Interviewer: The target is a DUF4303 domain-containing protein from Paenibacillaceae: MYFVTDEHKNNFEMLVEFYKAEQDSEYKSACYVLALPEIYNKVNGKFGERPFDWMYKFEEKEIVEEDFWTKEKRVVIDRIYELDENGEELESQAYGYLSSGYRKIVQLAQNLFNSSNEFNLCDALGTWGDDLFQVYQQAVLLRTKRQES

The starting design is a 65-residue minibinder: VPFPLSEYPNPPLRPSVSRAQRAAREFVARGELTDDEIVEYLRRRGYSRTEARFAVELARAERAQ

Here is the predicted structure of the unmutated complex.
Amino acid sequence: MYFVTDEHKNNFEMLVEFYKAEQDSEYKSACYVLALPEIYNKVNGKFGERPFDWMYKFEEKEIVEEDFWTKEKRVVIDRIYELDENGEELESQAYGYLSSGYRKIVQLAQNLFNSSNEFNLCDALGTWGDDLFQVYQQAVLLRTKRQES
Amino acid sequence: VPFPLSEYPNPPLRPSVSRAQRAAREFVARGELTDDEIVEYLRRRGYSRTEARFAVELARAERAQ
């Protein structure tokens, strides 16, 4: 398996354990990219329950939900995102400080994880040097379960 | 539905599995969305495709009982 540094490998092992990702290709490919020292260190231990929540600013609030049919009430934790003037989610400092290549590799990882975002590979390829290009290739291999040798 | 012990000899479930399941149960109970629409909602909330699909499938199975 390709790693850019020993730190990348160590971070990957920690994230795989944190997310219980050893047998889950969606989580494992995400862990591999998020383990890059430039990303991992900027997230600075703020990895949440969901691997990409750190990308945006939000507050967690306890809210009371009422089931429409049963009328049962419960307290749940909801995320209230900060929005700009156009109604778009504000980037976190961690995500905002990433270079264009690292922002694109994060966007790749998000797309491999659950396809919740659109991703233009050709635009991303123009931002990646040799190391990030190899990271891209390795992340795809993990996502497709083709990392065997 | 019993927990499949043969799959996980005493492994804990990820906390995200529980949260996705609670959300899926509520959407299934309301009956306003298709399975695919619920899965899309869960993906946009940051769950994996597999977690979202499993949550909807389990919620459908639970409701059918």
């Amino acid at each position: 398996m390709y790693f850019v540094t020993d730190e990348h490998k160590n971070n990957f092992e920690m994230l795989v354990e944190f997310y219980k990702a050893e047998q889950d290709s969606e989580y494992k490919s995400a862990c591999y990219v998020l383990a890059l020292p430039e990303i991992y260190n900027k997230v600075n231990g703020k990895f949440g329950e969901r691997p990409f929540d750190w990308m945006y600013k939000f507050e967690e609030k306890e809210i009371v939900e009422e089931d429409f049919w049963t009328k049962e009430k419960r307290v749940v934790i909801d995320r209230i995102y900060e929005l700009d003037e156009n109604g778009e989610e504000l980037e976190s400092q961690a995500y905002g400080y990433l270079s264009s290549g690292y922002r694109k590799i994060v966007q790749l990882a998000q797309n491999l994880f659950n396809s919740s975002n659109e991703f233009n590979l050709c635009d991303a390829l123009g931002t990646w040097g040799d190391d990030l290009f190899q990271v891209y290739q390795q992340a795809v291999l993990l996502r497709t379960k083709r990392q065997e040798s | 539905v019993p927990f499949p012990l043969s799959e996980y000899p005493n492994p804990p479930l990820r906390p995200s599995v529980s949260r996705a399941q609670r959300a899926a149960r509520e959407f299934v109970a309301r009956g306003e969305l298709t399975d695919d629409e619920i899965v899309e909602y869960l993906r946009r909330r940051g769950y994996s495709r597999t977690e979202a699909r499993f949550a909807v499938e389990l919620a459908r199975a639970e409701r059918a009982q």

Where do they meet?

Designer: The binder's first helix and preceding loop face target Asp24, Tyr27 and Glu49. The turn between its second and third helices lies against target Glu26, Arg50, Phe113 and Asn114. All structures and binding effects here are computed, not measured. Each binder mutant is ranked against the reference, the best design so far.

Interviewer: Take Arg19→Tyr, Arg43→Tyr and Gly46→Thr. Arg19 pairs with target Glu49, Arg43 hydrogen-bonds to target Asn114 and Ser115, and Gly46 grazes the surface. Is predicted binding up, down or flat?

Designer: Far down, with no reliable pose. A lost salt bridge or a branched threonine crowding the turn could contribute, but the mutations cannot be separated.

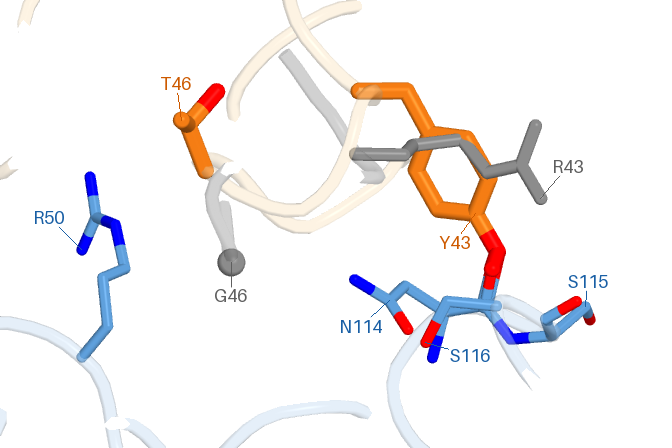
Arg43→Tyr and Gly46→Thr near target Arg50, Asn114 and Ser115, with old side chains gray, new ones orange and target residues blue. Here and below, any dashes link polar atoms that lie close in one sampled model; only those that persist from model to model count as bonds in the text.

Interviewer: Ser48→Ala changes a serine that hydrogen-bonds to target Glu26 and nestles against target Tyr27 and Phe113. Should this mutant bind less or more avidly?

Designer: Much less avidly, by prediction, and its placement is uncertain. Alanine removes only the hydroxyl, suggesting that hydrogen bond matters.

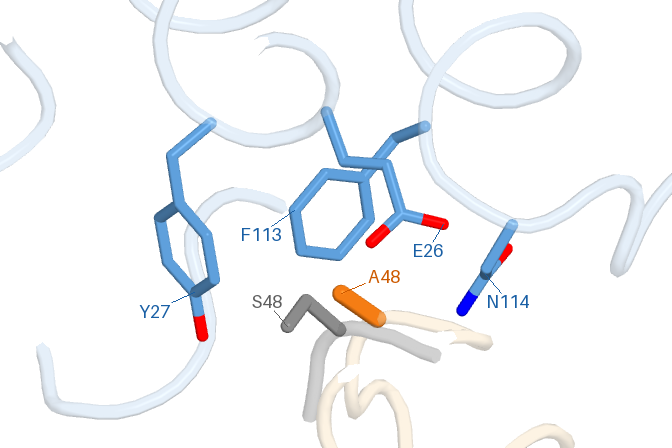
Ser48→Ala beside target Glu26, Tyr27 and Phe113.

Interviewer: Ser48→Trp puts a large ring among those same neighbors. What is the predicted consequence?

Designer: Decline, a steep one. No convincing pose emerges. Tryptophan also lacks the hydroxyl and is probably too bulky here.

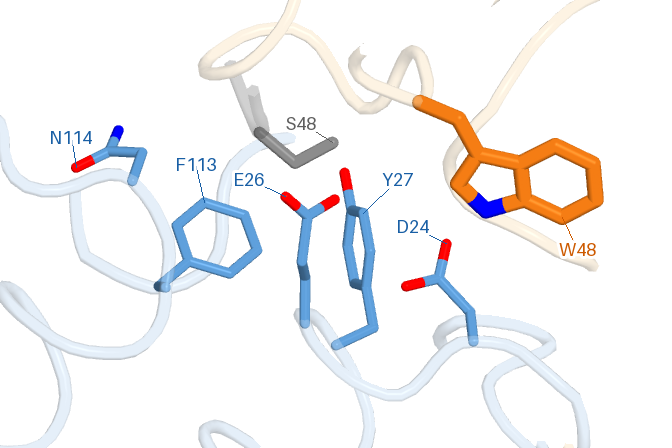
Ser48→Trp overlaid on the reference pose, with target Glu26, Tyr27 and Phe113.

Interviewer: Arg45→His replaces an arginine that pairs with target Asp78 and bonds through its backbone to target Arg50. Is it worth synthesizing for tighter binding?

Designer: No, it is predicted to bind worse, without a dependable pose. Shorter and mostly neutral, histidine probably cannot match arginine's reach.

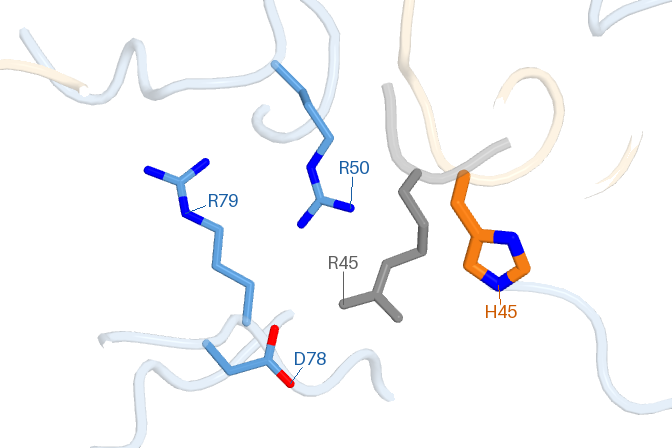
Arg45→His with target Arg50, Asp78 and Arg79.

Interviewer: Ser18→Arg alters a first-helix position with no lasting target contact. Is it expected to bind less well?

Designer: No, better, so it becomes the reference. The arginine sits near target Arg74, another positive charge, which leaves the gain unexplained.

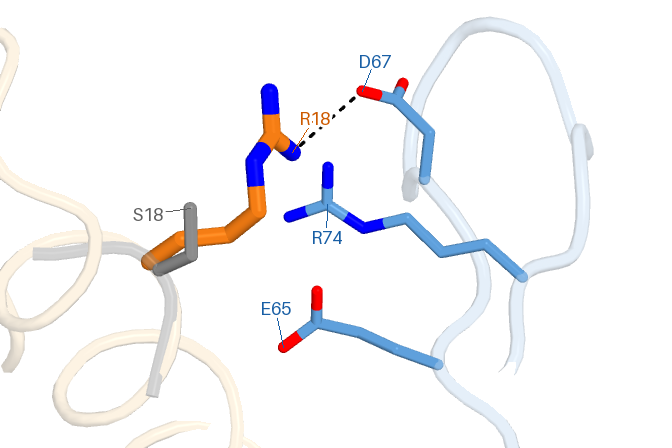
Ser18→Arg near target Glu65, Asp67 and Arg74, with the old binder overlaid on the new pose.

Interviewer: Consider Arg14→Leu, Ser16→His and Arg44→Lys. Arg14 pairs with target Asp24, Ser16 hydrogen-bonds to target Tyr27, and Arg44 brushes target Ser116. Which way does computed binding move?

Designer: Sharply down, with no trustworthy pose. Leucine cannot form the salt bridge and histidine may not fit serine's space, so either could contribute.

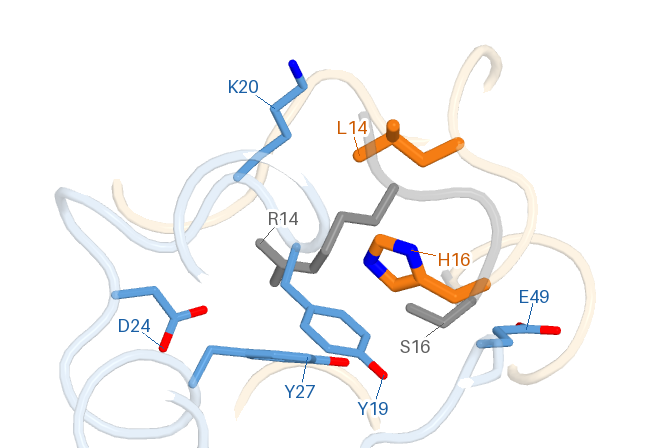
Ser16→His and Arg14→Leu with target Asp24, Tyr27 and Glu49.

Interviewer: Now Arg22→Val, Arg43→Val and Gly46→Asn. Arg22 pairs with target Glu65, Arg43 bonds to target Asn114 and Ser115, and Gly46 makes only glancing contact. Is the mutant predicted to bind less or more avidly?

Designer: More avidly, and all three carry forward. Asn46 rests against target Phe52 and hydrogen-bonds to target Tyr81 and Gln110. Val22 still touches target Glu65, while Val43 keeps the backbone bond to target Asn114. The amide plausibly fills an unused polar site, though its contribution is not isolated.

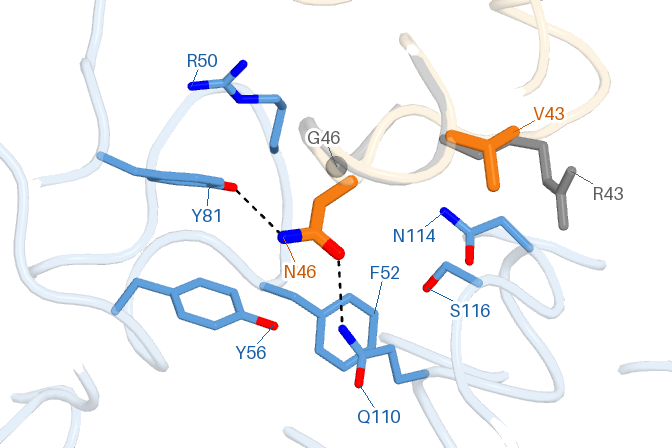
Gly46→Asn and Arg43→Val with target Phe52, Tyr81, Gln110 and Asn114.

Interviewer: Next, Tyr8→Ala, Arg14→Glu and Arg18→Lys. Tyr8 leans on target Trp69, Arg14 pairs with target Asp24, and Arg18 now pairs with target Asp67. A verdict on the predicted effect?

Designer: Decline. The binder shifts, Ala8 and Glu14 hold no steady contacts, and Lys18 lacks the salt bridge. Target Asp24 may repel the new glutamate.

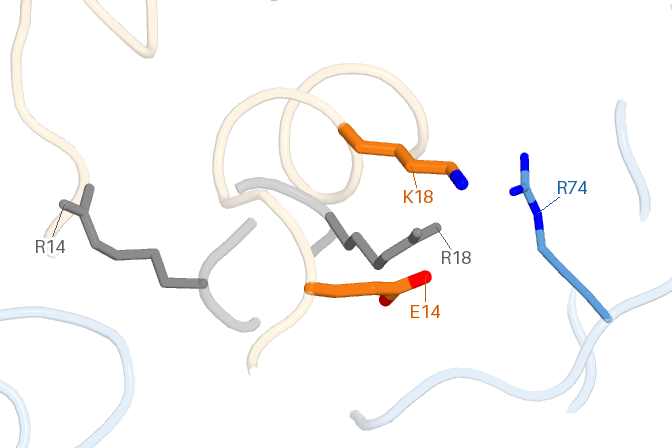
Arg14→Glu and Arg18→Lys with target Arg74, the old binder overlaid on the new pose.

Interviewer: What about Arg14→Asn, Thr50→Ile and Gln65→Met? Besides its salt bridge, Arg14 bonds to the target backbone at Tyr19 and Lys20. Binder Thr50 hydrogen-bonds to target Glu26, and Gln65 skims target Trp69. Worth making?

Designer: No, expected binding is far worse, and no pose is convincing. Removing partners for two target acids is a plausible cause.

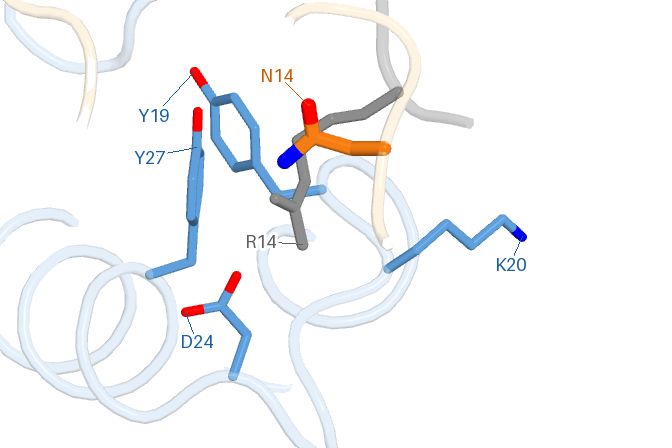
Arg14→Asn with target Tyr19, Lys20, Asp24 and Tyr27.

Interviewer: Take Tyr8→Leu, Val43→Leu and Gln65→Met. Tyr8 contacts target Trp69, Gln65 hardly reaches it, and Val43 touches target Asn114 and Ser116. Does the modelled mutant bind less well?

Designer: No, it is predicted to bind better and becomes the reference. Met65 lies against target Trp69 while Leu8 lets go. Leu43 retains the backbone bond to target Asn114, and Arg45 gains a bond to target Arg79's backbone. Flexible, nonpolar methionine may suit the indole ring, but cannot take sole credit.

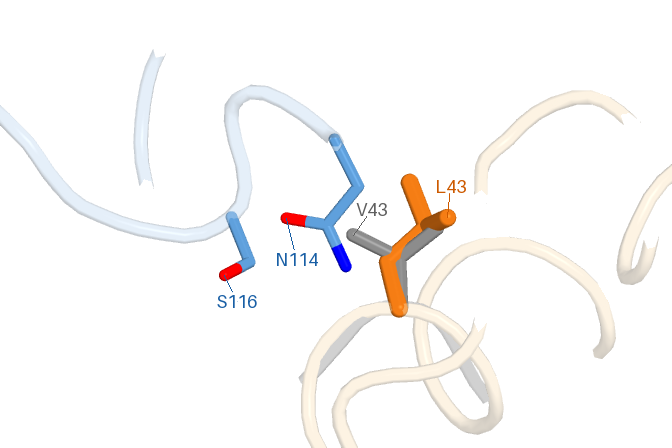
Val43→Leu beside target Asn114 and Ser116.

Interviewer: Now Pro15→Ile, Arg19→Tyr and Val22→Ala. Pro15 touches target Glu49, Val22 touches target Glu65, and Arg19 forms salt bridges with both and with target Asp78. Up, down or flat?

Designer: Down, in the prediction. Ile15 keeps its contact and Ala22 nearly loses its own. Binder Tyr19 lies along target Val76 to Asp78, bonding to the backbone of target Ile77, which probably cannot repay the lost charge pairing.

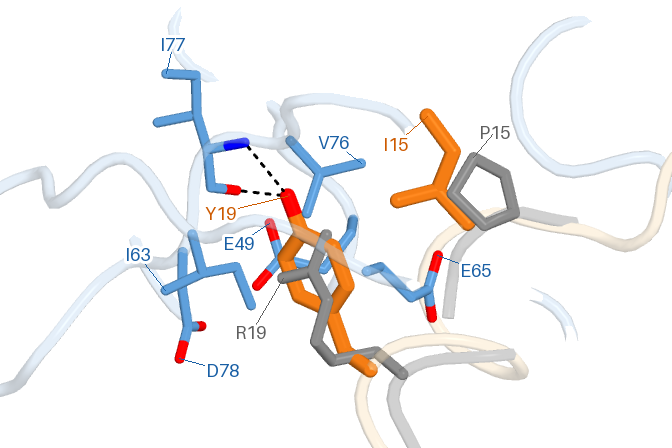
Arg19→Tyr and Pro15→Ile with target Glu49, Glu65, Ile77 and Asp78.

Interviewer: Consider Leu8→His, Arg19→Trp and Glu51→Phe. Leu8 has no steady partner, Arg19 holds those acids, and Glu51 hydrogen-bonds to target Tyr27. Is computed binding less or more avid?

Designer: Far less avid. In a shifted pose, Trp19 meets target Ile63 and Asp78, Phe51 touches target Tyr27, and His8 makes faint contact. The rings seem poor substitutes for the charged groups.

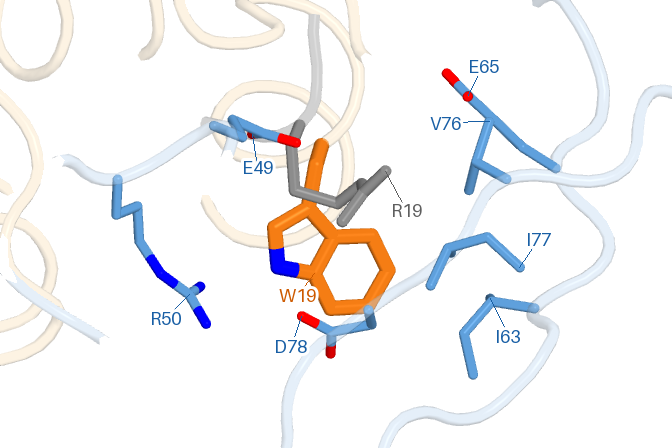
Arg19→Trp with target Glu49, Ile63, Glu65 and Asp78.

Interviewer: Ser16→Lys, Tyr47→Gln and Ser48→Val replace side chains that hydrogen-bond to target Tyr27, Arg50 and Glu26, respectively. The prediction?

Designer: Decline, and a large one, with no reliable placement. That fits the other mutants lacking Ser48's hydroxyl, although all three mutations may contribute.

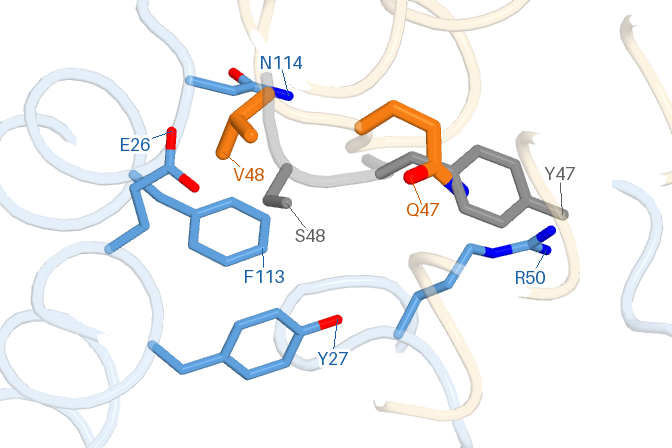
Ser48→Val and Tyr47→Gln overlaid on the reference pose, with target Glu26, Tyr27 and Arg50.

Interviewer: Next, Leu43→Gly, Asn46→Gly and Glu51→Ile. Leu43 rests on target Asn114, Asn46 bonds to target Tyr81 and Gln110, and Glu51 to target Tyr27. Does this merit synthesis?

Designer: No, predicted binding is much weaker. The pose moves, Gly43 keeps only its backbone bond, Gly46 scarcely makes contact, and neither Ile51 nor Ser16 hydrogen-bonds to target Tyr27. The thinner polar network probably hurts, and glycine may also loosen the helix.

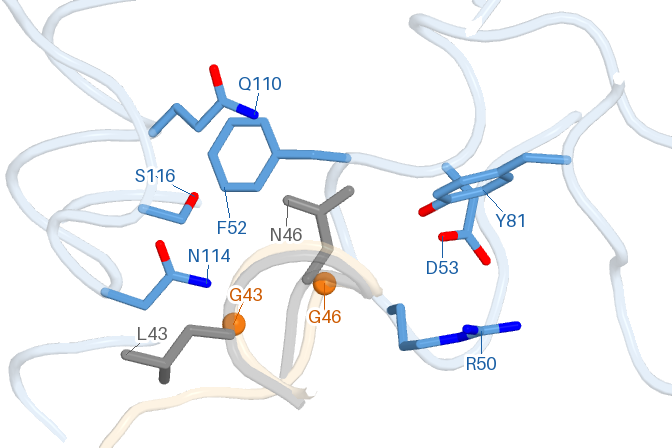
Asn46→Gly and Leu43→Gly with target Phe52, Tyr81, Gln110 and Asn114.

Interviewer: Take Leu8→Arg, Arg14→Phe and Arg25→Phe. Leu8 is unengaged, Arg14 holds target Tyr19, Asp24 and Tyr27, and Arg25 brushes target Phe68. Should this bind less well?

Designer: Yes, far less well, by prediction. The binder shifts, Phe14 only grazes target Arg74, and Arg8 and Phe25 have no steady partners. Losing Arg14 is a likely cause, though it never changes alone.

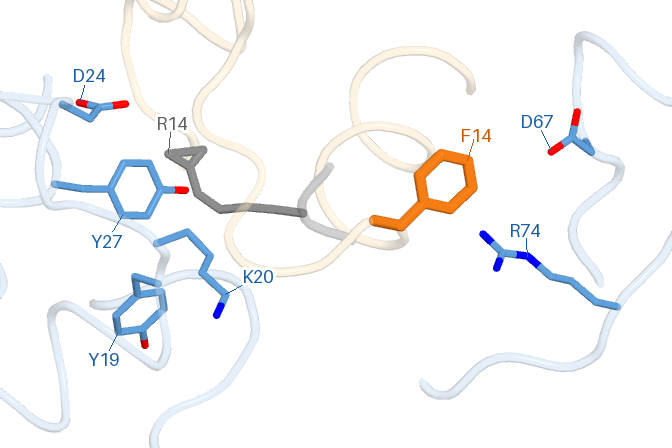
Arg14→Phe with target Tyr19, Asp24, Tyr27 and Arg74.

Interviewer: And Arg25→Leu alone, given that light contact with target Phe68? Up, down or flat?

Designer: Computed binding is far down. Leu25 makes no lasting contact, but so small a change in contacts does not explain the drop. This position may therefore also matter in the previous mutant.

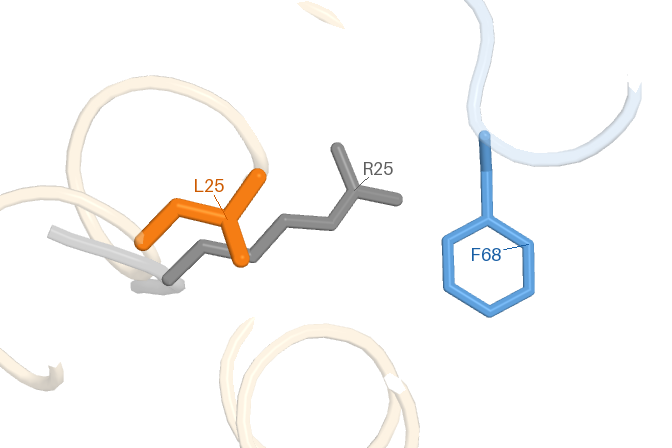
Arg25→Leu near target Phe68.

Interviewer: Phe54→Tyr adds a hydroxyl to a third-helix residue with no steady target partner. Should it bind less or more avidly?

Designer: About equally avidly in the prediction, so the reference stays. Tyr54 is likewise unengaged, which probably explains the tolerance.

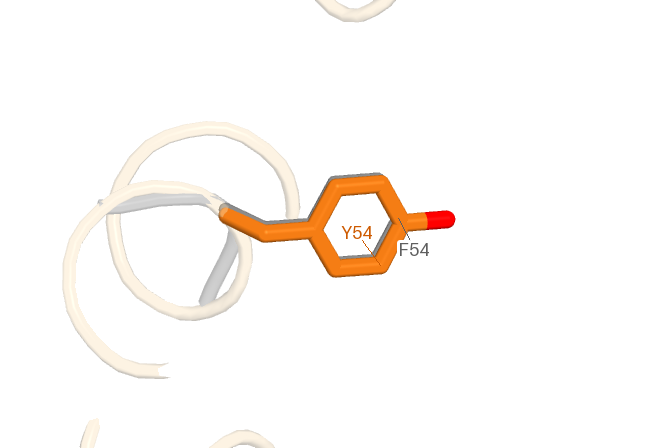
Phe54→Tyr, with no target residue close enough to draw.

Interviewer: Consider Phe3→Lys, Pro15→Thr and Arg49→Lys. Phe3 has no steady contact, Pro15 touches target Glu49, and binder Arg49 hydrogen-bonds to target Asn114 and Ser115. A verdict on the expected effect?

Designer: Decline. The pose shifts, and Lys3 and Thr15 only skim the target. Lys49 keeps the bond to target Ser115 but loses the other, perhaps because lysine offers fewer hydrogen-bonding directions. No single mutation can be blamed.

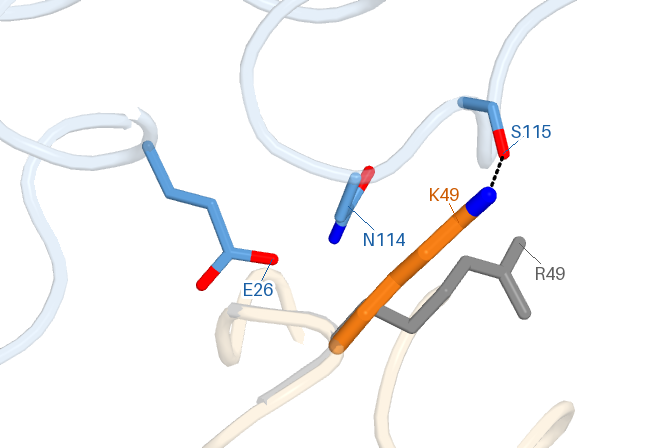
Arg49→Lys with target Glu26, Asn114 and Ser115.

Interviewer: Which design ranks highest overall?

Designer: The current reference: VPFPLSELPNPPLRPSVRRAQVAAREFVARGELTDDEIVEYLLRRNYSRTEARFAVELARAERAM

It carries Tyr8→Leu, Ser18→Arg, Arg22→Val, Arg43→Leu, Gly46→Asn and Gln65→Met. Its interface is confidently modelled, and its predicted binding is far better than the start's.

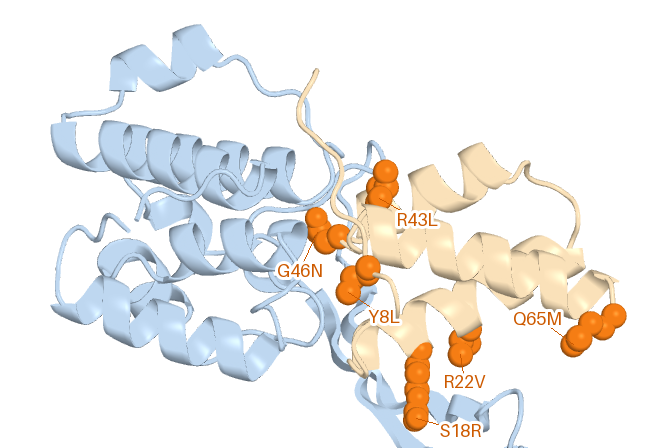
The whole final complex, target pale blue and binder pale orange, with side chains that differ from the start as orange spheres.

Interviewer: What does this target want from a binder?

Designer: The predictions favor closely fitted polar contacts. The clearest is small, hydroxyl-bearing Ser48 against target Glu26. Single mutations also support arginine at binder positions 18, 25 and 45, though contacts do not explain the first two.

Combined mutants suggest keeping Arg14 for target Asp24, and Arg19 for target Glu49, Glu65 and Asp78. They also favor hydrogen bonds from Ser16 and Glu51 to target Tyr27, Thr50 to target Glu26, Asn46 to target Tyr81 and Gln110, and Arg49 to target Asn114 and Ser115. Nonpolar side chains fit at binder positions 22, 43 and 65.

The predictions argue against trading the interface arginines for aromatic rings, placing an acid near target Asp24, or giving up Ser48's hydroxyl.